Mutational analysis of a minibinder against a DUF3293 domain-containing protein

The binder covered a surface of helix, strand and loop on the DUF3293 domain-containing protein of a Planctomycetaceae bacterium, where nonpolar side chains lay among polar and acidic ones. All structures and binding outcomes described here were computed, and none was measured.

Target sequence: MSRRFARPEPSTRPGDSERLEFRRVSDDRSEQLLEAYRATAYRADVGGTTVELRIGEPADDLSDRTGGQSGIAWAFISAANPGSEQLPQEVNLSRHQSLEAELAGRGFDVFSGWGVPDGDDWEPEVSLLVLGIERDDAVAIGRRFDQVAIVCGRTGGVAELVRCLAEAD

Starting binder sequence: MITEEEFRRLVEEFLKRLEENRGKSEKELKEIFLEFAEEAGLKGSKYFWELYFEYKKFLDRYLRRR

The two are predicted to dock like this:
């Protein structure tokens, strides 16, 4: 028995928009995913040094590695586990290499990265740090690889979680 | 399950094997990585990715400078 709604607008078609069941199930899973993204360290090897990014925090390590220049757009993108559904490691490696080839083919500076969930026993999520990529381009790539969200920012600013896939569509 | 100490020894063995195959194509070196990861029982664990990161470091330092 579906429960009701907090925000649905009345339907213009009588009896058509009965239930928005998606809210109860979708909200819980979306909230868990968003919390997981925020509880993650995003690390990359840049010039022999590991930089670390966290959502909502300044990207100071990255700014130092770019000579202190502000305003350089960057993105941290994974091709692994599309739709946040676990896949075998070899499949995720093939996806990762496809992402790397596409970015390199476009001429971006690309660095090996990994997401590390907070906790005692973690498995890194293979990723790439991309410099010089504008947010809209990064989001389009994330959508192409079926990623729920990516992390974006500009040097001198803070890291932001950016959705790639539409939640309710 | 493999320990951190056992993994460090495997990394040393892996890197030695890559060095002995220096001059082979990137495709062939990737095949060596995948075979080693399977033989060492690293698939399905975090050590699969940690070995991959060591492999990428090798490629970045040695193969791409040839």
């Amino acid at each position: 028995m579906s429960r009701r709604f907090a925000r649905p607008e009345p339907s213009t078609r009588p009896g058509d928009s009965e239930r928005l069941e998606f809210r109860r199930v979708s909200d819980d899973r979306s909230e868990q995913l968003l919390e997981a993204y925020r509880a993650t360290a995003y690390r990359a090897d840049v010039g022999g040094t590991t930089v670390e990014l966290r959502i909502g925090e300044p990207a100071d390590d990255l700014s130092d590695r770019t000579g202190g220049q502000s305003g350089i757009a960057w993105a941290f993108i994974s091709a692994a586990n599309p739709g946040s559904e676990q896949l075998p490691q070899e499949v995720n490696l093939s996806r990762h290499q496809s992402l790397e080839a596409e970015l390199a083919g476009r001429g971006f500076d690309v660095f090996s990265g990994w997401g590390v969930p907070d906790g005692d026993d973690w498995e890194p999520e293979v990723s790439l740090l991309v410099l010089g990529i504008e947010r809209d381009d990064a989001v389009a790539i994330g959508r192409r690889f079926d990623q729920v969200a990516i992390v974006c920012g500009r040097t001198g600013g803070v890291a932001e979680l950016v959705r790639c896939l539409a939640e309710a569509d | 399950m493999i320990t951190e100490e056992e993994f460090r020894r495997l990394v040393e063995e892996f890197l030695k094997r890559l060095e002995e195959n220096r001059g082979k194509s990137e495709k062939e070196l990737k095949e060596i990585f995948l075979e080693f990861a399977e033989e060492a029982g690293l698939k399905g664990s975090k050590y699969f990715w940690e070995l991959y990161f060591e492999y990428k470091k090798f490629l970045d330092r040695y193969l791409r400078r040839r």

The 66-residue binder had three helices. It met the target mainly through its third helix and the preceding loop, which faced the helical stretch from Gln89 to Glu100 and the nearby Trp114, Glu123, Pro124 and Val126. All mutations were in the binder, and all residues numbered above 66 belonged to the target. Each trial was built on, and compared with, the best design up to that point, termed the reference.

Trial 1 made Lys57Glu in the third helix, where the lysine grazed target Asp45. The mutation was predicted to be strongly deleterious. Glu57 held no stable contact, although binder Phe33 gained packing against Leu93. Placing a negative charge near an aspartate may have been unfavorable.

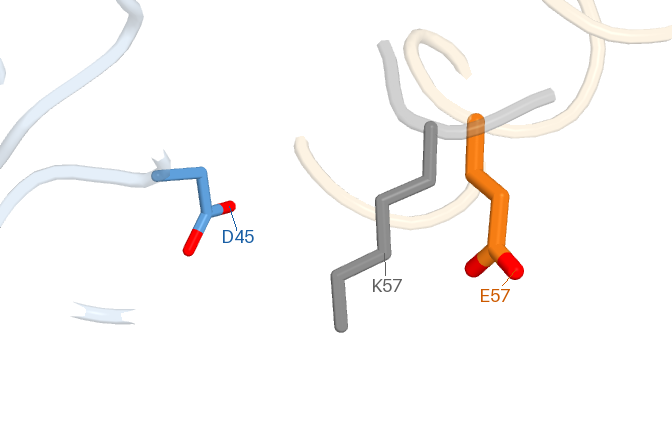
Lys57Glu is shown with target Asp45, with the old side chain in gray, the new one in orange and the target in blue. Throughout, dashed lines are the polar contacts of just the one model drawn; the description keeps to bonds found in a majority of the models.

Trial 2 combined Ser45Phe, Tyr52Leu and Lys57Glu. The loop serine formed a backbone hydrogen bond with Gln89, the third-helix tyrosine lay against Leu93 and His96, and the lysine was near target Asp45. The variant scored far below the reference. It could not be placed reliably on the target, and the three effects could not be separated.

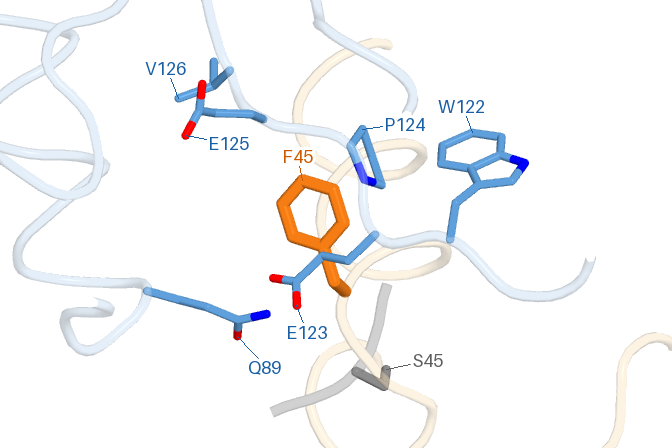
Ser45Phe is overlaid on the reference pose beside target Gln89 and Trp122 through Val126.

Trial 3 changed three aromatic residues of the third helix through Phe48Tyr, Tyr52Ser and Phe53Leu. Phe48 had rested on Gln89, Tyr52 on Leu93 and His96, and Phe53 on Trp114 and Pro124. Binding was predicted to weaken greatly. No dependable binding mode emerged, plausibly because losing two rings removed much of the packing surface.

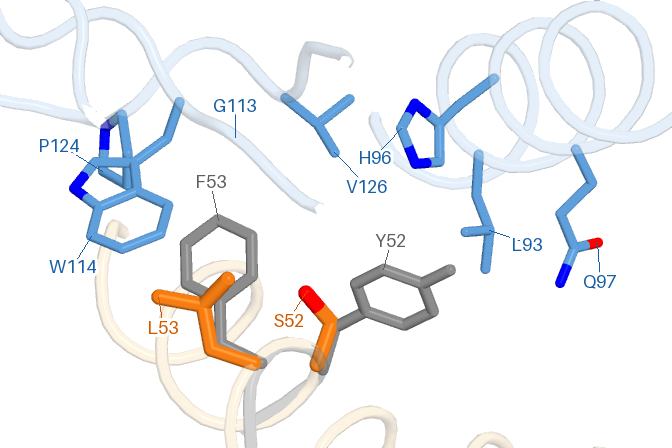
Tyr52Ser and Phe53Leu are overlaid on the reference pose near target Leu93, His96, Trp114 and Pro124.

Trial 4 tested Tyr52Leu alone, replacing the ring that met Leu93 and His96. This single mutation was expected to reduce affinity sharply. The binder's position again became uncertain. Leucine is hydrophobic but shorter and branched, so the site appeared to need the reach or flat face of the ring.

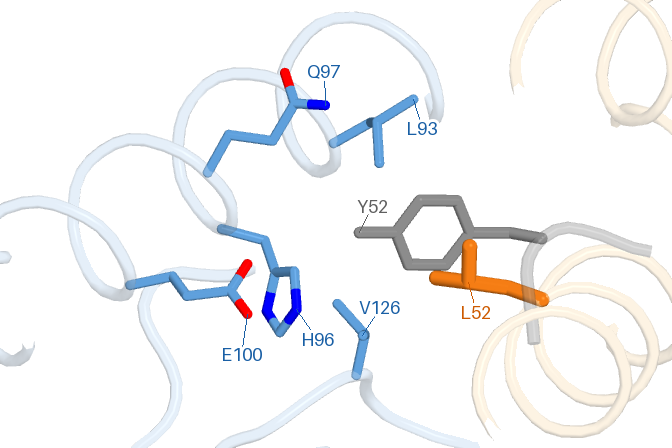
Tyr52Leu is shown with target Leu93, His96, Gln97, Glu100 and Val126.

Trial 5 paired Val11Ala, at a first-helix position without lasting target contact, with Ser45Thr, at the backbone hydrogen bond to Gln89. The pair was predicted to be beneficial and entered the reference. Thr45 kept the bond, and Ala11 stayed off the interface. Branched threonine might have steadied the loop, but these contacts did not explain the gain, and neither mutation was tested alone.

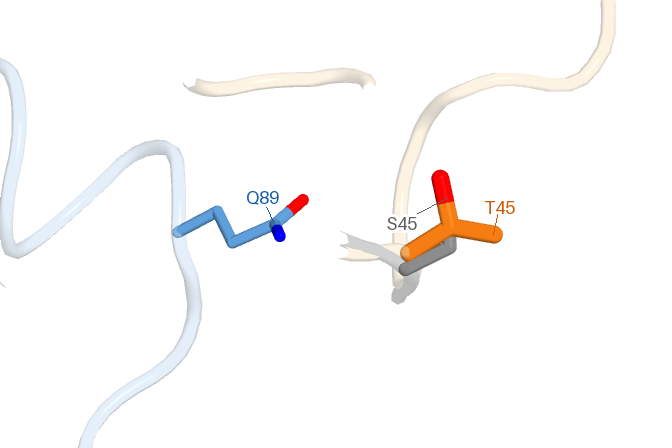
Ser45Thr is shown beside target Gln89.

Trial 6 introduced Trp49Ser in the third helix. The tryptophan had nestled among Gln89, Asn92, Leu93, Glu123, Pro124 and Val126 and hydrogen-bonded to Glu123. By the score, the variant was far inferior. It had no well-defined placement, probably because serine could not span the target's helix and loop as the large indole ring had.

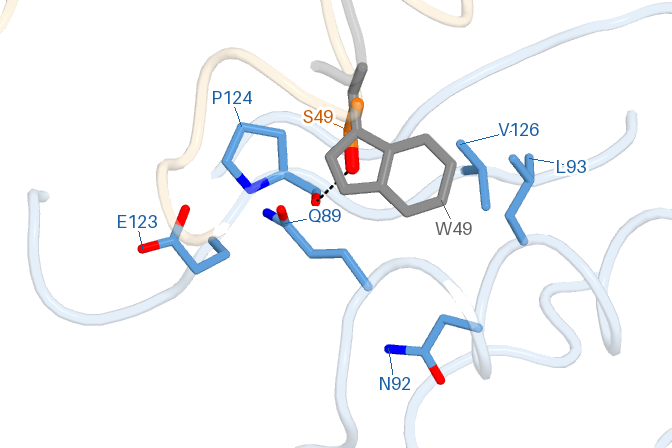
Trp49Ser is shown among target Gln89, Asn92, Leu93, Glu123, Pro124 and Val126.

Trial 7 made Phe53Tyr and Lys56Leu. Phe53 had contacted Trp114, Pro124 and Val126, while Lys56, one turn along, formed a salt bridge with Glu100. A large loss of affinity was predicted. The binder adopted a different orientation, with Tyr53 against Gln89, Glu123, Pro124 and Val126, and Leu56 against Trp114 and Pro124. Either the lost charge pair or the added hydroxyl could have disfavored the original arrangement.

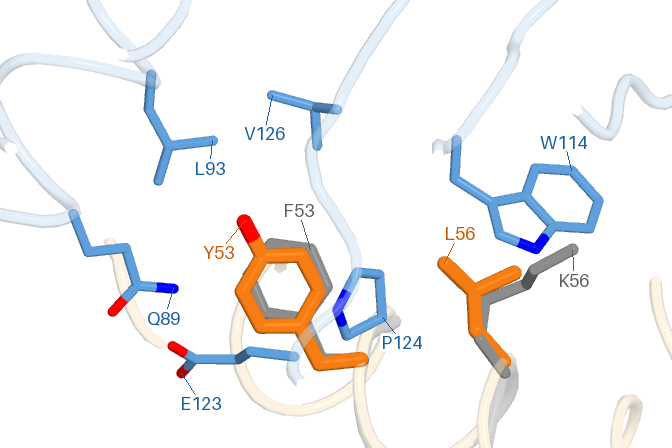
Phe53Tyr and Lys56Leu are shown near target Gln89, Trp114, Glu123 and Pro124, with the reference binder overlaid on the new pose.

Trial 8 comprised Lys43Arg, Phe48Met and Phe53Leu. Lys43, in the loop, lay along Glu90 and formed a salt bridge with it, Phe48 met Gln89, and Phe53 met Trp114, Pro124 and Val126. The set was predicted to be highly deleterious. No reliable complex was obtained, perhaps because the replacements for the two rings packed less well.

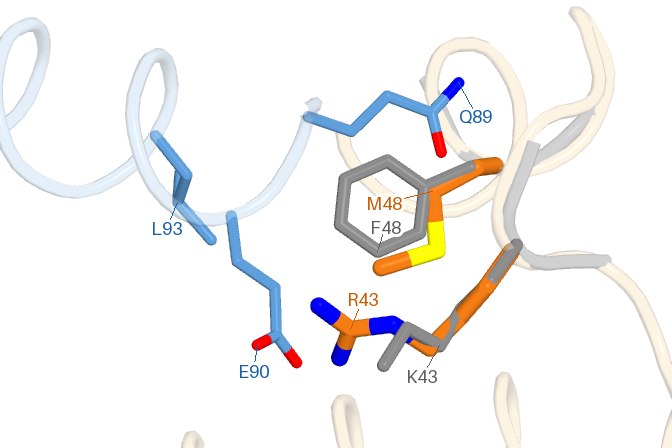
Lys43Arg and Phe48Met are overlaid on the reference pose with target Gln89, Glu90 and Leu93.

Trial 9 made Tyr52Gln, Lys56Glu and Arg64Lys. Tyr52 had touched Leu93, His96 and Val126, Lys56 had paired with Glu100, and Arg64 had no regular target partner. This design scored far below the reference. Its binding mode was unresolved. Loss of the ring and an acid facing Glu100 were both plausible causes.

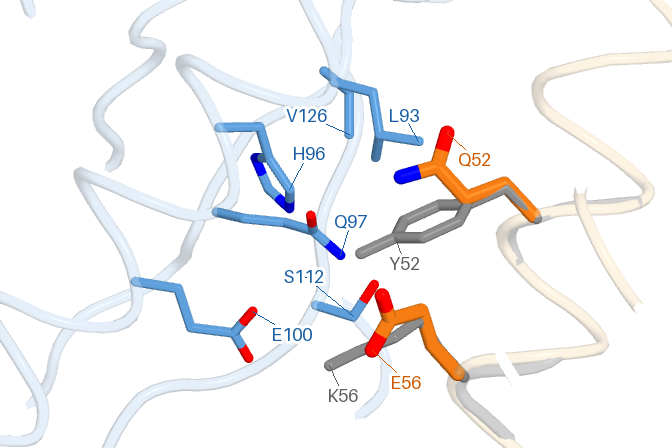
Tyr52Gln and Lys56Glu are overlaid on the reference pose near target Leu93, His96, Glu100 and Val126.

Trial 10 placed Lys30Val in the second helix, where the lysine leaned on Gln97 and hydrogen-bonded to it. The mutation was expected to enhance affinity and was carried forward. Val30 only brushed Gln97, so the contacts did not account for the improvement. A hydrogen bond from a flexible lysine may have been worth less than the cost of ordering and desolvating it.

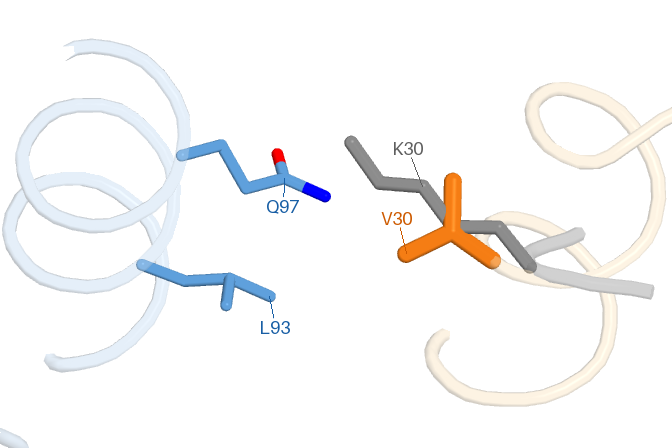
Lys30Val is shown with target Leu93 and Gln97.

Trial 11 joined Arg8Glu, off the interface in the first helix, with Lys56Arg, at the salt bridge to Glu100. The predicted effect was neutral, and the reference was retained. Arg56 preserved the bridge and added packing against Ser112, while Glu8 did not engage the target. Either basic side chain seemed able to serve at position 56.

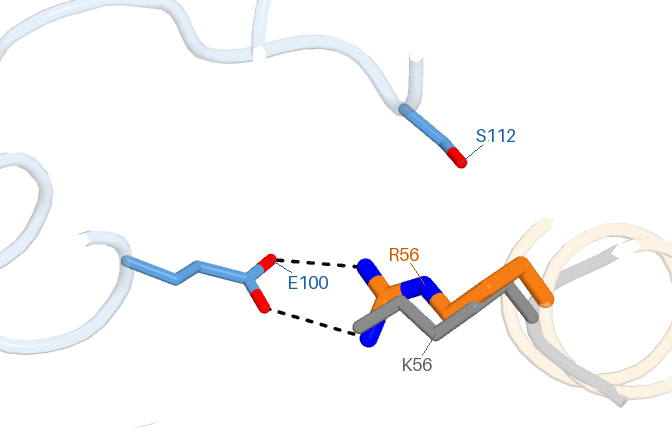
Lys56Arg is shown with target Glu100 and Ser112.

Trial 12 made Gly44Pro in the loop, where glycine formed a backbone hydrogen bond with Gln89. The change was predicted to weaken binding markedly. Pro44 lost that contact, binder Trp49 lost its bond and packing with Glu123, and binder Tyr52 parted from Val126. Proline lacks an amide hydrogen and restricts the backbone, which probably disturbed both the loop and the seating of the following helix.

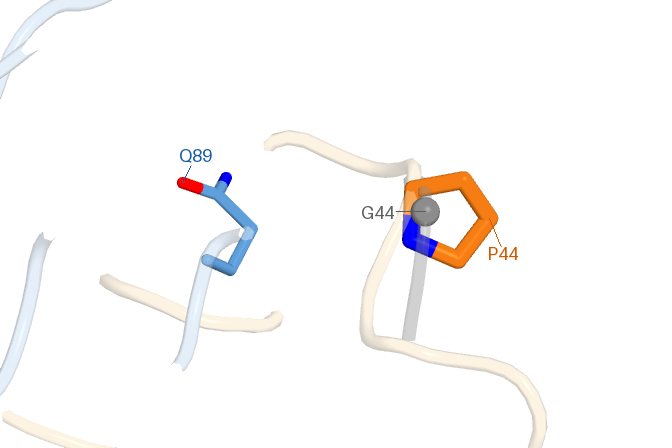
Gly44Pro is shown beside target Gln89.

Trial 13 tested Arg8Lys, at a position with no persistent target contact. The variant scored about level with the reference and was not adopted. Lys8 likewise found no partner, consistent with a conservative exchange outside the interface.

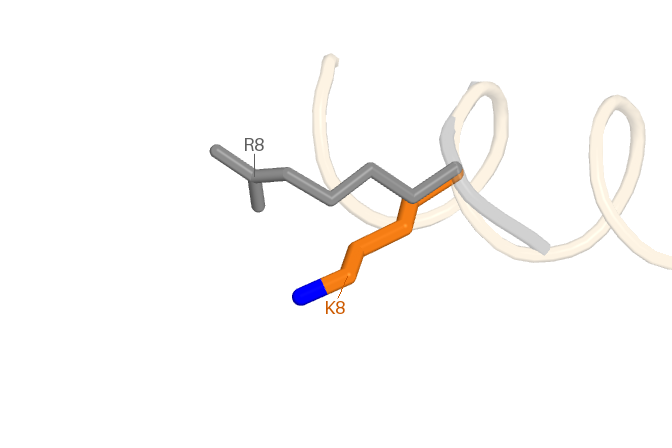
Arg8Lys is shown with no target residue near enough to be drawn.

Trial 14 combined Lys56Arg, Phe58Trp and Asp60Ala in the third helix. Of the original residues, only Lys56 steadily engaged the target, through Glu100. The combination was superior by the score and became the reference. Arg56 kept the salt bridge and reached Ser112, binder Leu34 gained packing against Leu93, and Trp58 and Ala60 stayed off the interface. Because Lys56Arg had been part of a neutral pair in trial 11, the other two mutations may have helped indirectly, for example through alanine's preference for helices.

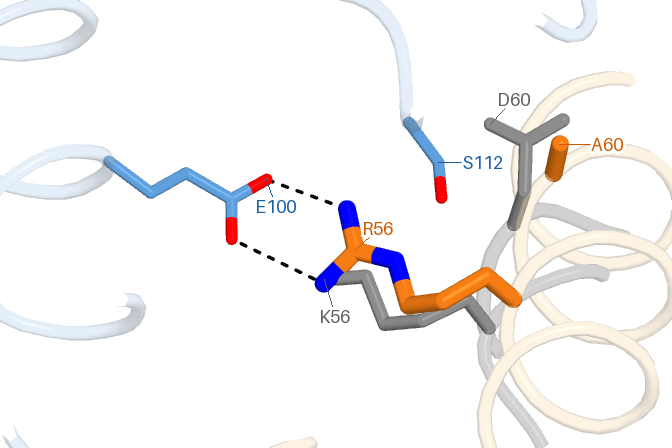
Lys56Arg and Asp60Ala are shown with target Glu100 and Ser112.

Trial 15 made Leu34Glu, Phe48Tyr and Phe53Met. Leu34, in the second helix, had contacted Leu93, Phe48 had met Gln89, and Phe53 had covered Trp114, Pro124 and Val126. The mutations were expected to reduce affinity. Glu34 sat close to the similarly charged Glu90, Tyr48 still met Gln89, and Met53 retained only Trp114. Binder Trp49 lost Pro124, although binder Arg56 gained a hydrogen bond to Ser112. Repulsion and thinner nonpolar packing were the likely costs.

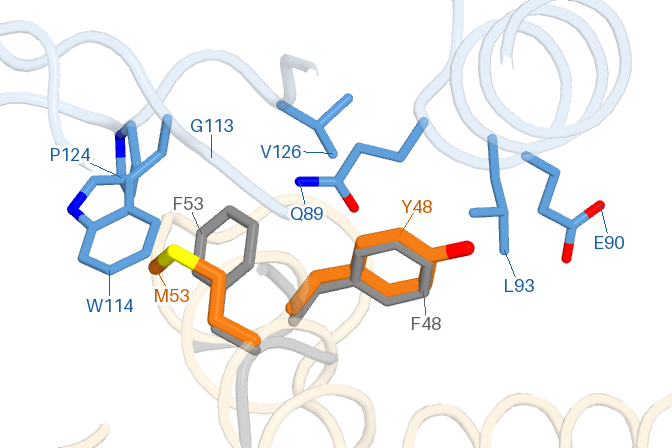
Phe53Met and Phe48Tyr are shown near target Gln89, Trp114, Pro124 and Val126.

Trial 16 grouped Leu34Glu with Leu42Ile and Phe48Leu. Leu34 and Phe48 had rested on Leu93 and Gln89, respectively, and loop residue Leu42 made marginal contact with Gln89. The variant was far inferior by the score. No trustworthy placement was found, so contacts offered no explanation, although an acid near Glu90 may again have contributed.

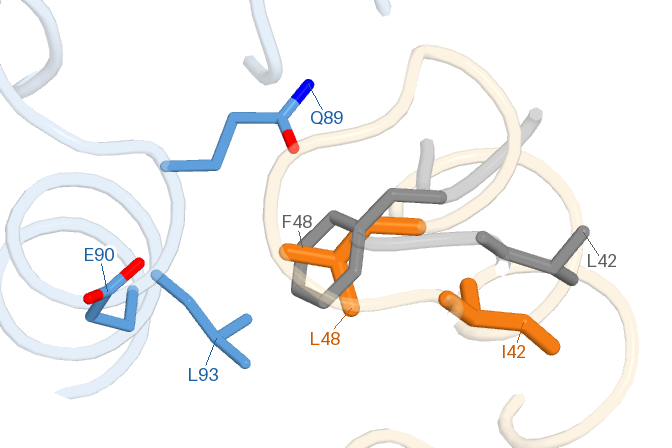
Phe48Leu and Leu42Ile are overlaid on the reference pose with target Gln89, Glu90 and Leu93.

Trial 17 introduced Leu34Tyr and Lys43Arg, at the residues contacting Leu93 and Glu90, respectively. The pair was predicted to be deleterious. Tyr34 still met Leu93, Arg43 kept both packing and salt bridge with Glu90, and binder Phe48 gained contact with Leu93. These contacts did not explain the decline.

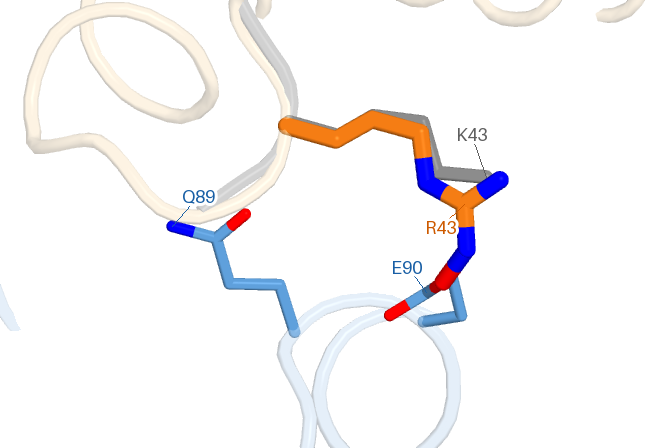
Lys43Arg is shown with target Gln89 and Glu90.

Trial 18 made Leu42Arg, at the loop leucine that skimmed Gln89. Affinity was expected to fall steeply. Arg42 had no stable target partner, and the binder shifted, breaking its contacts from Leu34 to Leu93, Lys43 to Glu90 and Gly44 to Gln89. Binder Phe48 now met Leu93, while Trp49 bonded to Gln89 and lay against His96. The leucine may have anchored the loop within the binder, a role poorly suited to a charged side chain.

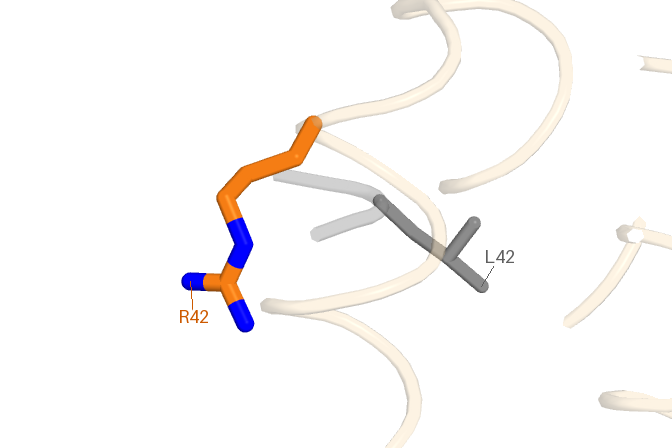
Leu42Arg is shown with the reference binder overlaid on the new pose and no target residue close enough to draw.

Trial 19 combined Lys46Ile, Phe48Tyr and Phe53Tyr in the third helix. Lys46 had formed a salt bridge with Asp121, Phe48 had met Gln89, and Phe53 had contacted Trp114, Pro124 and Val126. The design scored far below the reference. Ile46 lay against Pro124, and Tyr48 against Gln89 and Leu93. Tyr53 contacted Ser112, Gly113, Trp114 and Val126 and hydrogen-bonded to the backbones of Gly113 and Ser127. Elsewhere in the binder, Tyr52 bonded to Glu100 and Trp49 reached Trp114, but Trp49 lost its hold on Glu123 and Leu34 left Leu93. The added contacts apparently could not offset those lost, notably at the target's acidic loop.

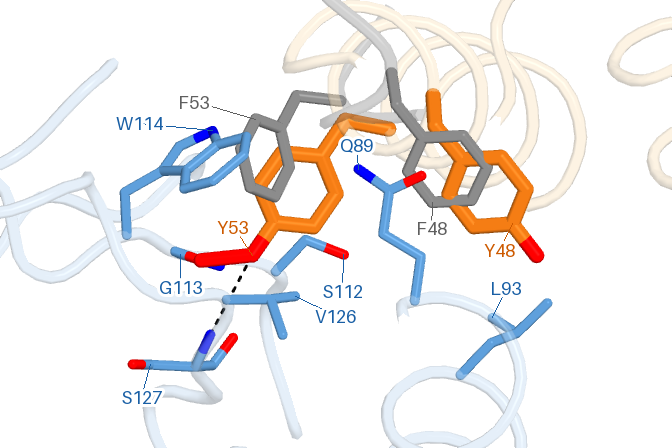
Phe53Tyr and Phe48Tyr are shown with target Gln89, Leu93, Ser112, Gly113, Trp114, Val126 and Ser127.

The best design overall came from trial 14 and carried Val11Ala, Lys30Val, Ser45Thr, Lys56Arg, Phe58Trp and Asp60Ala. It scored far above the starting design, and its interface was predicted with confidence.

Final binder sequence: MITEEEFRRLAEEFLKRLEENRGKSEKELVEIFLEFAEEAGLKGTKYFWELYFEYRKWLARYLRRR

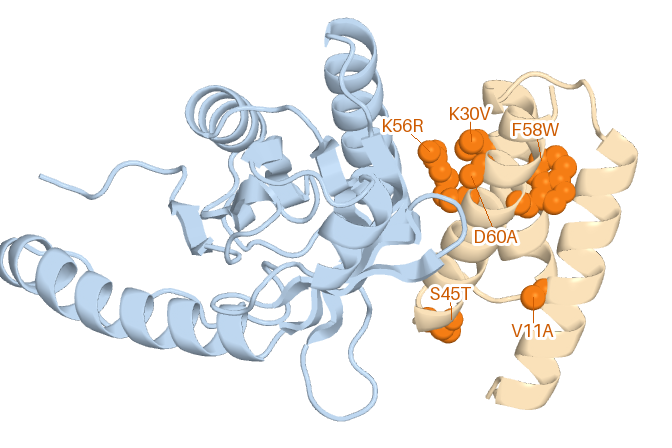
The final complex is shown with the target in pale blue, the binder in pale orange and the side chains that differ from the start as orange spheres.

Taken together, the predictions favored an aromatic face on the binder's third helix. Trp49 spanned the target's helix and loop and bonded to Glu123, while Tyr52 covered Leu93, His96 and Val126. Single mutations supported a large ring at both positions. Phenylalanine appeared preferable at position 48, against Gln89, and at position 53, against Trp114, Pro124 and Val126, although these were changed only alongside other residues.

Around that face, the favored binder had a loop with Gly44 and Thr45 forming backbone hydrogen bonds to Gln89, and nonpolar Phe33 and Leu34 against Leu93. Its basic Lys43, Lys46 and Arg56 paired with target Glu90, Asp121 and Glu100, respectively, and valine was preferred to lysine at position 30. The predictions argued against smaller side chains at positions 49 and 52, proline at 44, arginine at 42 and glutamate at 57. Less directly, they also argued against acids at 34 and 56, where the binder faced the target's own negative charges.